Researcher: The target is a CysB-like transcriptional regulator from Pseudomonadota, possibly a single domain, and the site is largely helical. The binder is a nanobody.

Target sequence: MKLQQLKYALEVYRHNLNVSEAAEALFTSQPGISKQIKLLEEEIGIQIFIRSGKRVVSVSQPGKVVLDIAERILRDVQNIKISAASLPDRTAVR

Starting nanobody: QVQLVESGGGSVQAGGSLRLSCAASGYTSSVYAFGWFRQAPGKEREGVAALDTIVDTAYYADSVKGRFTVSLDNAKNTVYLQMNSLKPEDTALYYCAAIDGIDVGYRSPSNYDYWGQGTQVTVSA

Here is the predicted structure of the unmutated complex.
């Protein structure tokens, strides 16, 4: 599982399930973002997004839980970096 | 709470190279992503490149892919934009910008919380 995959899933959700808009917002391609989301779904064994053909039409019930956790994961990675910068032996701001 | 100062701009002939620097200070550990933007006379500010520091990935606008490279020196808190094979259409005021929120995209200037003053790049034919 990659942090990039979590970011991609969150961005699709944020763009009202429009994968092309999410890809544009992230300076990446729609096929690339779709592939990474599919790989994530395969690894965790659930569909985050429900599709009609190739279009994402809704978020599954377990998908809502996964997206909430994914946002917290990315925040906690950021918090680790913030906390590390505050440690006494790292020239933290007084 | 983050201050950004660009440098390294200048004049160069087409085909040349420049390296821009963006020195970051303040609460730089809170920065989620850095972005490079440019604004040519009479045009809107446009995204050029971004570096997500959490997922550790660089992204580029199609117009600069293969020519520009963004990187971060964590020890110096400095973001670089290496610009190769410069063209006259790359002439612009270049801005460094930073996001501290994790739930936004990199392309829109409105998503960026902190901005530098800009450094001018001029590419002559």

How do they meet?

Modeller: All structures and binding outcomes here are computed predictions, not measurements. Numbering runs sequentially along each chain, without an antibody scheme. The binder's CDR3 loop stretches from target E71, L74 and R75 past K7 to E24 through F27. CDR2 meets target L3, Q4, Y8, F27 and the helix around Q78, which CDR1 also touches.

Researcher: Binder D100 hydrogen-bonds through its backbone to target Q78, and G105 grazes target E11, R14, A25 and L26. What do D100T and G105W together do to binding?

Modeller: They are predicted to impair it. T100 keeps the bond and W105 reaches target H15, but binder V104 loses its backbone bond to target K7. The tryptophan may displace the loop, though neither substitution is isolated. The starting nanobody remains the parent sequence, which changes only when a design improves on it.

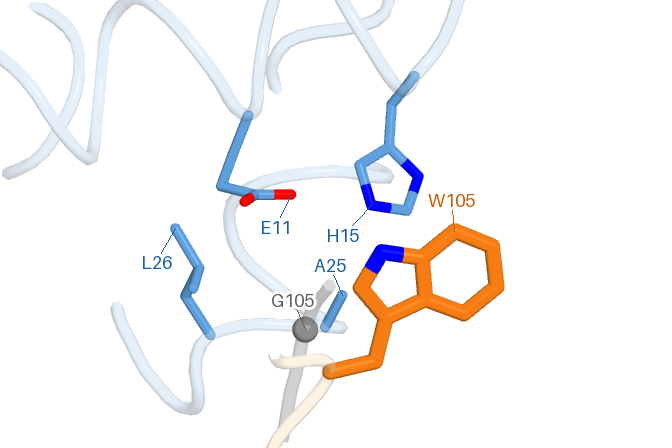
G105W near target E11, H15, A25 and L26, with the old residue gray, the new orange and the target blue. Each close-up shows one of several predicted models, with close polar atoms joined by dashes; the text counts only contacts that most of the models share.

Researcher: T57 in CDR2 only brushes target Q4. Is T57R beneficial, detrimental or neutral?

Modeller: Beneficial, by prediction, so it joins the parent sequence. R57 rests against Q4, probably thanks to its longer reach. Binder Y27 also gains contact with target I82, and binder V55 with target K7.

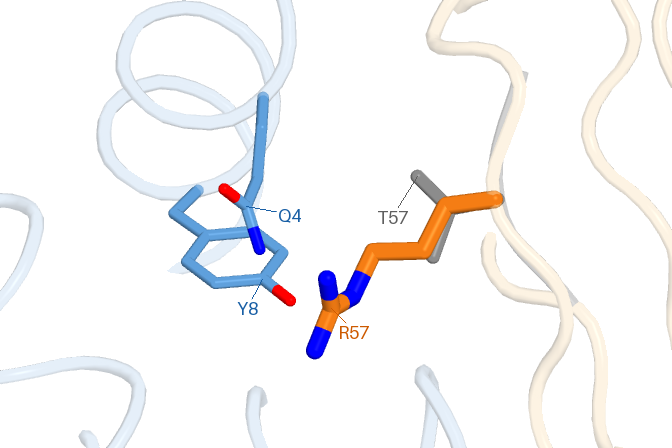
T57R beside target Q4 and Y8.

Researcher: D100 has its backbone bond to target Q78, and D103 lies against target R14. If the parent sequence acquires D100R and D103S, which way does binding move?

Modeller: Upward in the prediction, and both carry forward. R100 keeps the Q78 bond, and S103 makes a backbone hydrogen bond to R14. Shedding negative charge may ease repulsion from target E71, but neither substitution can take the credit alone.

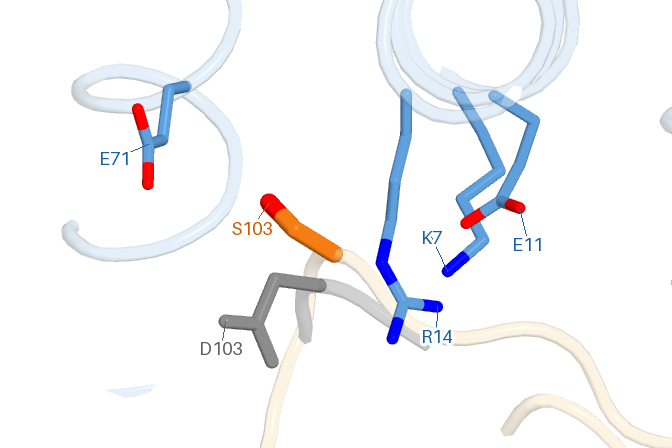
D103S among target K7, E11, R14 and E71.

Researcher: The backbone of V104 bonds to target K7. Tighter or looser binding after V104G?

Modeller: Tighter, as modelled, and G104 enters the parent sequence. Its backbone bonds to both target K7 and E11. Glycine is flexible and has no side chain, which probably lets the loop settle closer to the helix.

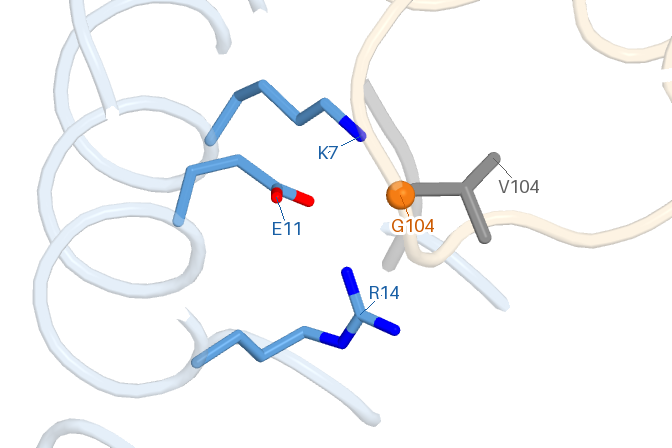
V104G with target K7, E11 and R14.

Researcher: Alongside G104 and those bonds, Y106 contacts target K7, L26 and F27 and pairs backbones with target A25. What do G104D and Y106W do to affinity?

Modeller: They lower predicted affinity sharply, and no reliable bound arrangement emerges. Aspartate might repel target E11, or tryptophan might be too bulky, but there are no trustworthy contacts to tell from.

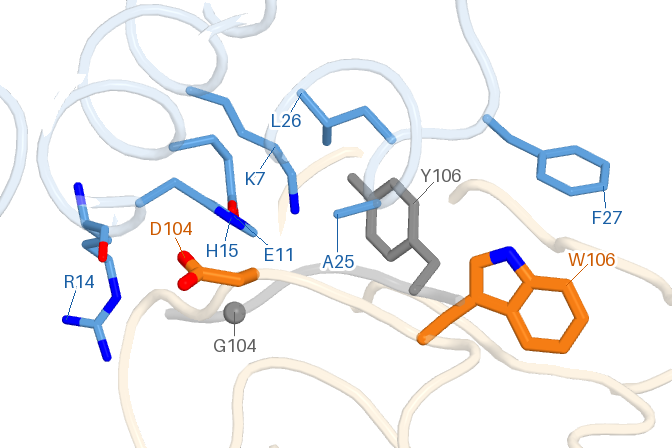
G104D and Y106W with target K7, E11, R14, H15, A25, L26 and F27.

Researcher: G104A adds just a methyl group where the backbone bonds to target K7 and E11. Does the nanobody bind more or less avidly?

Modeller: Less avidly, the prediction suggests. A104 holds K7 but loses E11, so even a methyl seems to disturb the fit.

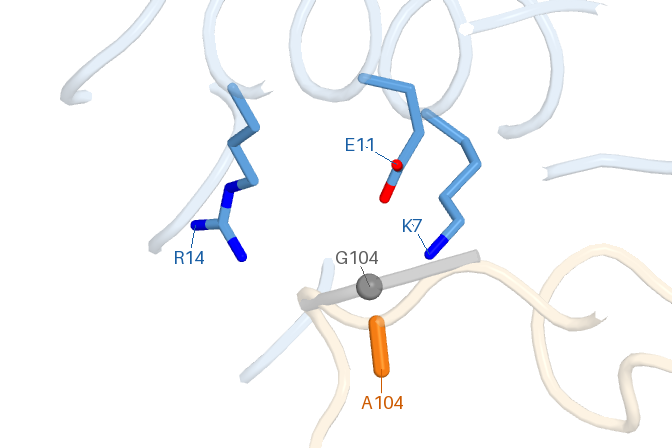
G104A beside target K7, E11 and R14.

Researcher: R107 lies against target E24, A25 and F27, hydrogen-bonds to the E24 backbone and pairs backbones with A25. Briefly, R107H and binding?

Modeller: Greatly impaired, as computed. H107 retains the A25 and F27 interactions but loses E24 entirely. Histidine probably cannot reach the backbone oxygen that arginine finds.

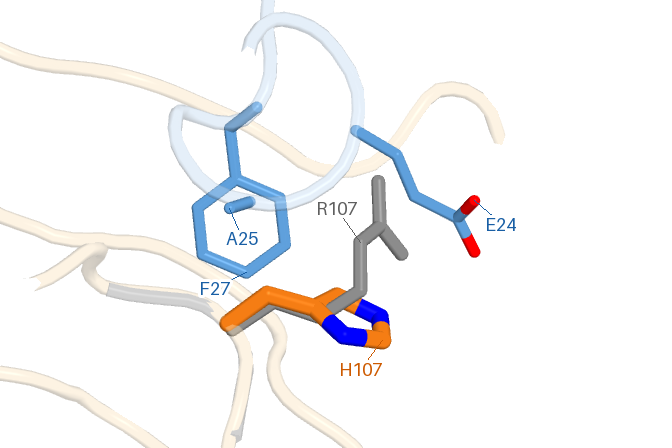
R107H with target E24, A25 and F27.

Researcher: S103 now rests on target R14, while Y106 contacts target K7, L26 and F27 and bonds to A25. Which label fits S103W with Y106P: beneficial, detrimental or neutral?

Modeller: Strongly detrimental, by prediction. W103 touches target L10, R14 and E71, while P106 keeps L26 and F27 but loses K7 and the A25 bond. Proline has no backbone amide hydrogen to donate, a plausible cause, though the tryptophan may contribute.

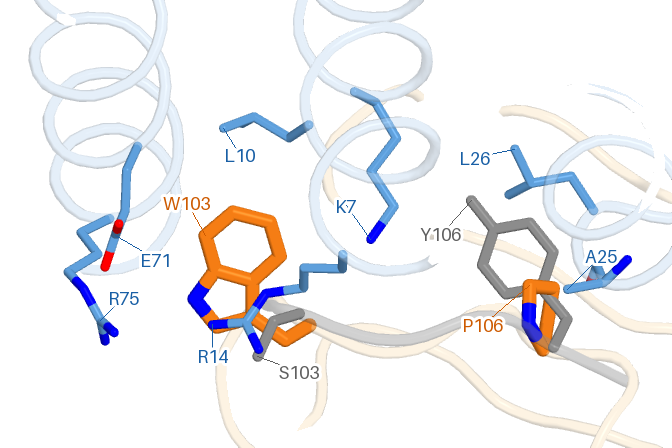
S103W and Y106P among target K7, L10, R14, A25, L26, E71 and R75.

Researcher: Suppose G104K puts lysine at the position bonded to target K7 and E11. Where does binding go?

Modeller: Downward, as modelled. K104 keeps only the K7 backbone bond and forms no salt bridge with E11, while binder I102 loses target E71. Room seems to matter more here than complementary charge.

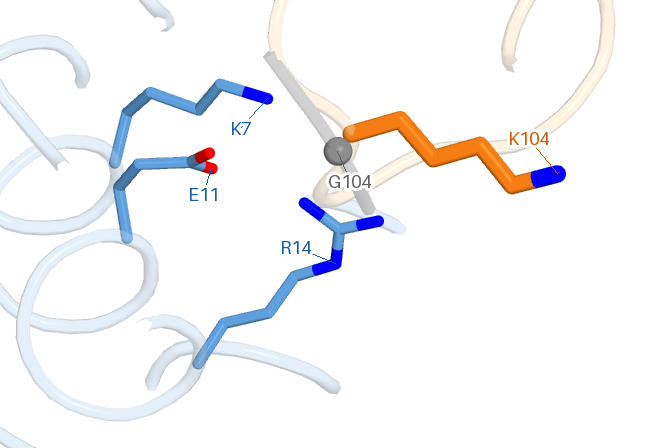
G104K near target K7, E11 and R14.

Researcher: And G104S, a small polar residue at that same contact with target K7 and E11: tighter or looser?

Modeller: Looser, in the prediction. S104 loses both bonds and only skims the target. Binder S103 takes over a backbone bond to K7 from binder I102, suggesting that the loop shifts to accommodate serine.

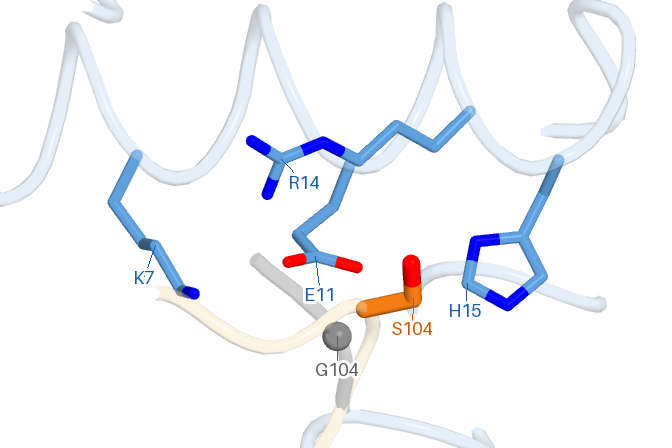
G104S with target K7, E11, R14 and H15.

Researcher: Y59 in CDR2 sits against target Y8 and F27 and hydrogen-bonds to Y8. Tell me what Y59F does to affinity.

Modeller: It lowers computed affinity. F59 keeps F27 but loses both the bond and the packing with Y8. Only the hydroxyl is removed, so that group probably holds the ring in place.

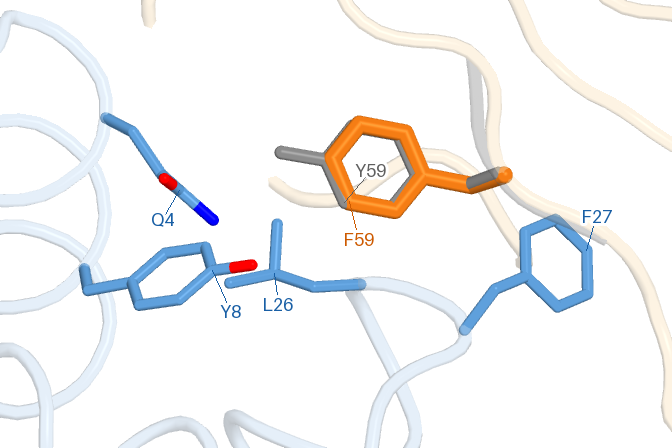
Y59F among target Q4, Y8, L26 and F27.

Researcher: I102 contacts target E71, L74 and R75, with a backbone bond to K7, and S103 touches target R14. More or less avid binding after I102E and S103E?

Modeller: Apparently neither; predicted binding is about the same, and the parent sequence stays. E102 keeps the backbone bond and L74, and adds salt bridges to target K7 and R14. E103 still touches R14. However, both glutamates sit near target E71, and E102 near target E11, so repulsion and lost packing may cancel the gain.

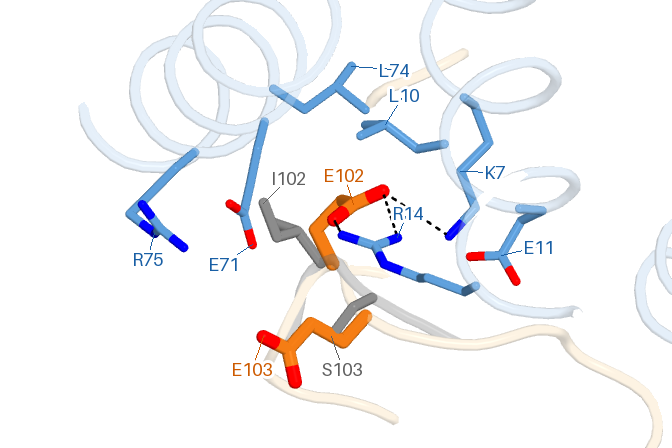
I102E and S103E with target K7, L10, E11, R14, E71, L74 and R75.

Researcher: R107F puts an aromatic ring where arginine meets target E24, A25 and F27. The effect on binding?

Modeller: It is predicted to impair it severely, leaving no dependable placement on the target. Phenylalanine's side chain cannot hydrogen-bond to the E24 backbone, which may be why.

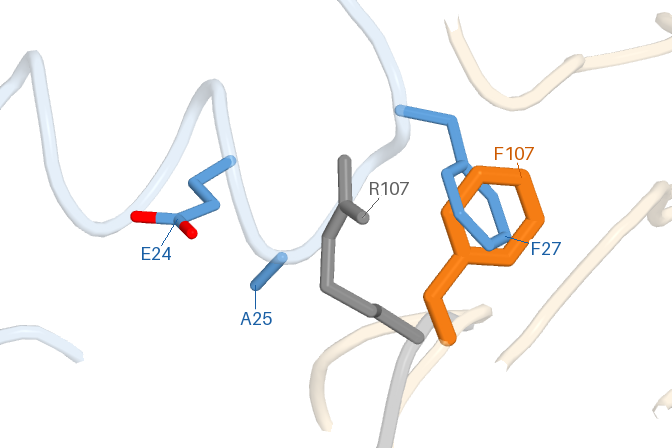
R107F laid onto the parent sequence's pose, beside target E24, A25 and F27.

Researcher: V55 nestles against target L3, Q4 and K7, and G104 bonds to target K7 and E11. How would you label V55L combined with G104S?

Modeller: Strongly detrimental, as computed. L55 keeps the same partners, while S104 again loses both bonds. Serine alone does less harm, so leucine may add a cost, though its own contacts don't explain one.

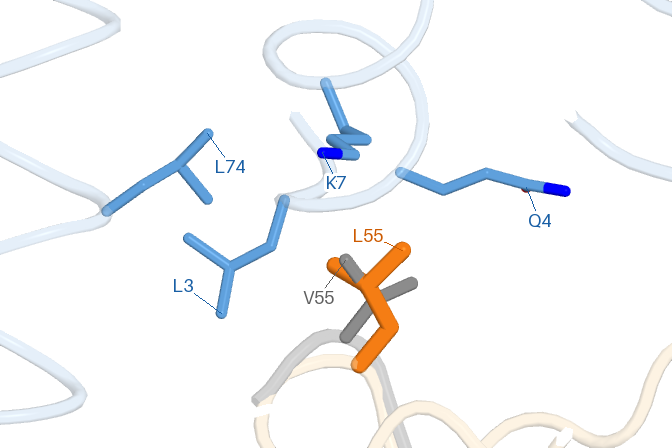
V55L among target L3, Q4, K7 and L74.

Researcher: Y32 in CDR1 lightly touches target K7, L74 and Q78. Which way would Y32R move binding?

Modeller: Downward, the prediction says. R32 brings positive charge near target K7, and binder Y106 loses its contact with that lysine. Repulsion probably unsettles this part of the interface.

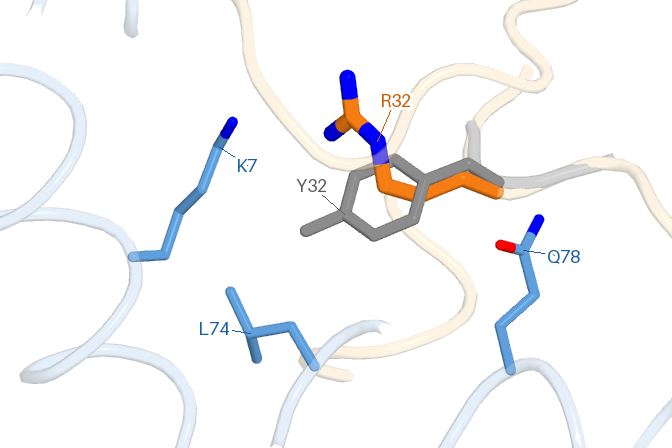
Y32R near target K7, L74 and Q78.

Researcher: G105 has only glancing contact with target E11, A25 and L26. Tighter or looser with G105R?

Modeller: Much looser, as modelled. R105 merely brushes target H15 and A25, while binder Y59 and I102 lose their hydrogen bonds to target Y8 and K7, respectively. As may happen with tryptophan here, a large side chain seems to push other contacts out of position.

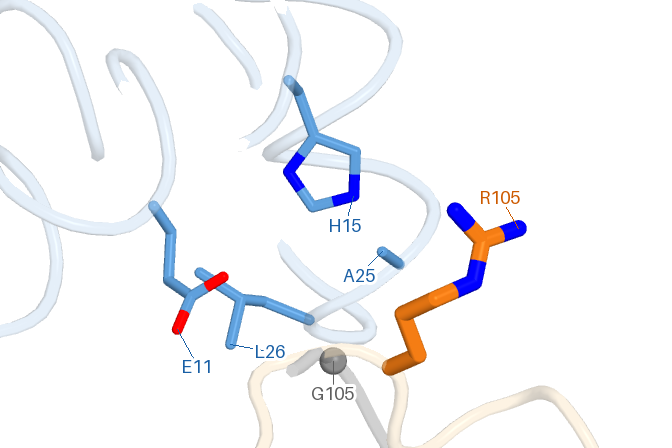
G105R with target E11, H15, A25 and L26.

Researcher: R57 leans on target Q4, and R107 engages target E24, A25 and F27. What happens to affinity with R57S and R107P?

Modeller: Predicted affinity falls steeply. S57 scarcely reaches Q4, and P107 touches A25 and F27 but loses the bonds to E24 and A25. Both substitutions remove interactions, so both may contribute.

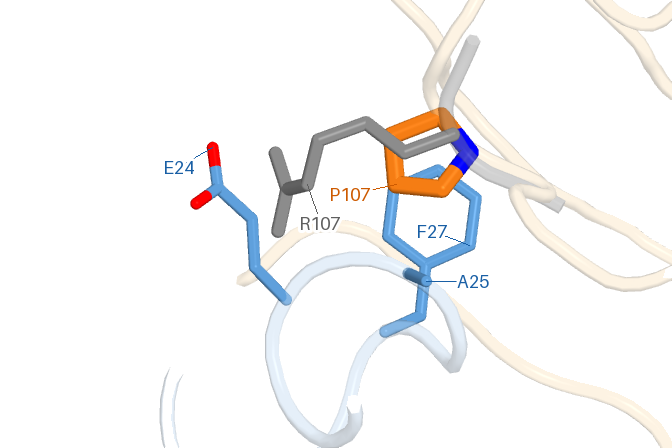
R107P beside target E24, A25 and F27.

Researcher: Y106T replaces the ring lying against target K7, L26 and F27, at a position that pairs backbones with A25. More or less avid?

Modeller: Far less avid, by prediction. T106 preserves the backbone bond but loses the packing, and binder G104 loses target E11. The backbone bond appears insufficient without the ring.

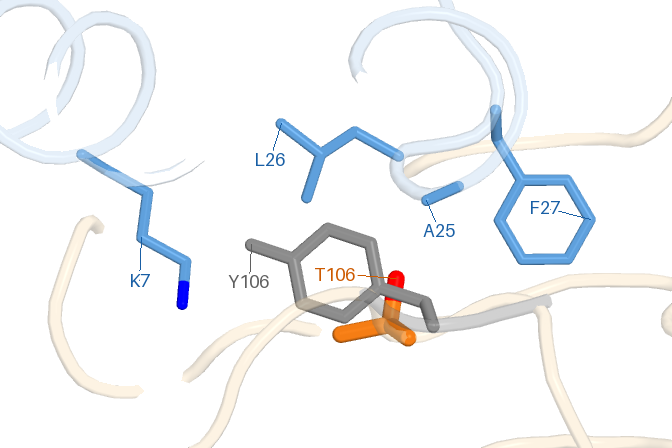
Y106T among target K7, A25, L26 and F27.

Researcher: R107Y places a ring with a hydroxyl at arginine's contact with target E24, A25 and F27. What does that do to binding?

Modeller: It greatly impairs modelled binding. Y107 keeps A25 and F27 but loses E24, and binder Y59 loses target Y8. Like histidine, tyrosine seems unable to reproduce arginine's bonding geometry.

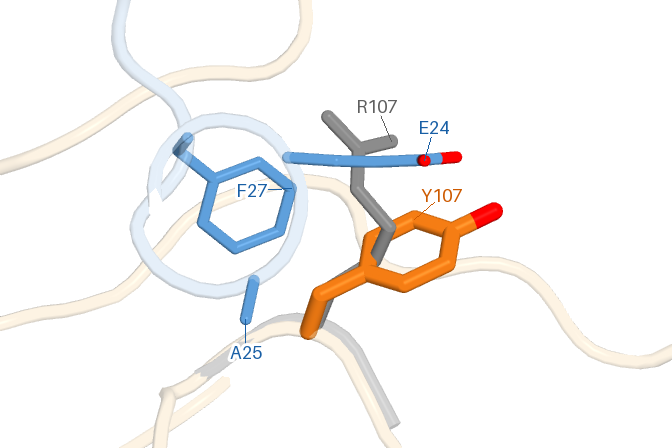
R107Y near target E24, A25 and F27.

Researcher: Which design is best overall?

Modeller: The one carrying T57R, D100R, D103S and V104G. Its predicted binding is far better than the starting nanobody's, and its interface is modelled with confidence.

Final nanobody: QVQLVESGGGSVQAGGSLRLSCAASGYTSSVYAFGWFRQAPGKEREGVAALDTIVDRAYYADSVKGRFTVSLDNAKNTVYLQMNSLKPEDTALYYCAAIRGISGGYRSPSNYDYWGQGTQVTVSA

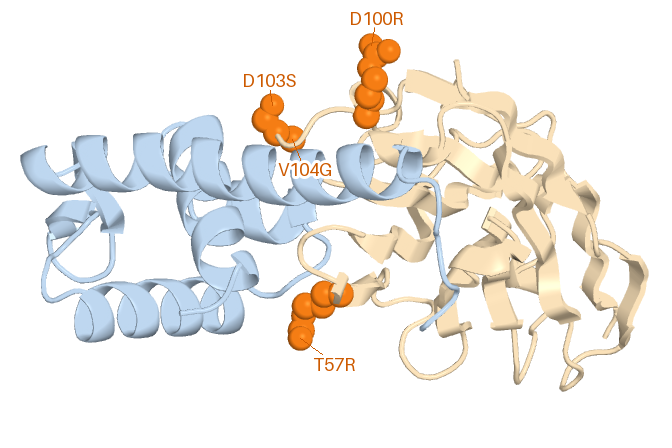
The final complex, with the target pale blue, the binder pale orange and side chains that differ from the start as orange spheres.

Researcher: What does this target want from a binder?

Modeller: The predictions favor a close-fitting CDR3 that bonds through its backbone. Glycine suits position 104, facing target K7 and E11, and also 105. Tyrosine at 106 covers target K7, L26 and F27, while arginine at 107 reaches the target's E24 backbone, and both pair backbones with target A25. Binder R100 and S103 are favored as a pair over aspartates, though glutamates at 102 and 103 together are tolerated.

In CDR2, they favor tyrosine at 59 for its bond to target Y8 and arginine at 57 against target Q4, with hydrophobic I54 and V55 resting on the helices. They argue against adding a side chain at 104, bulk at 105 or positive charge at 32, and against removing the ring at 106, the hydroxyl at 59 or the arginine at 107.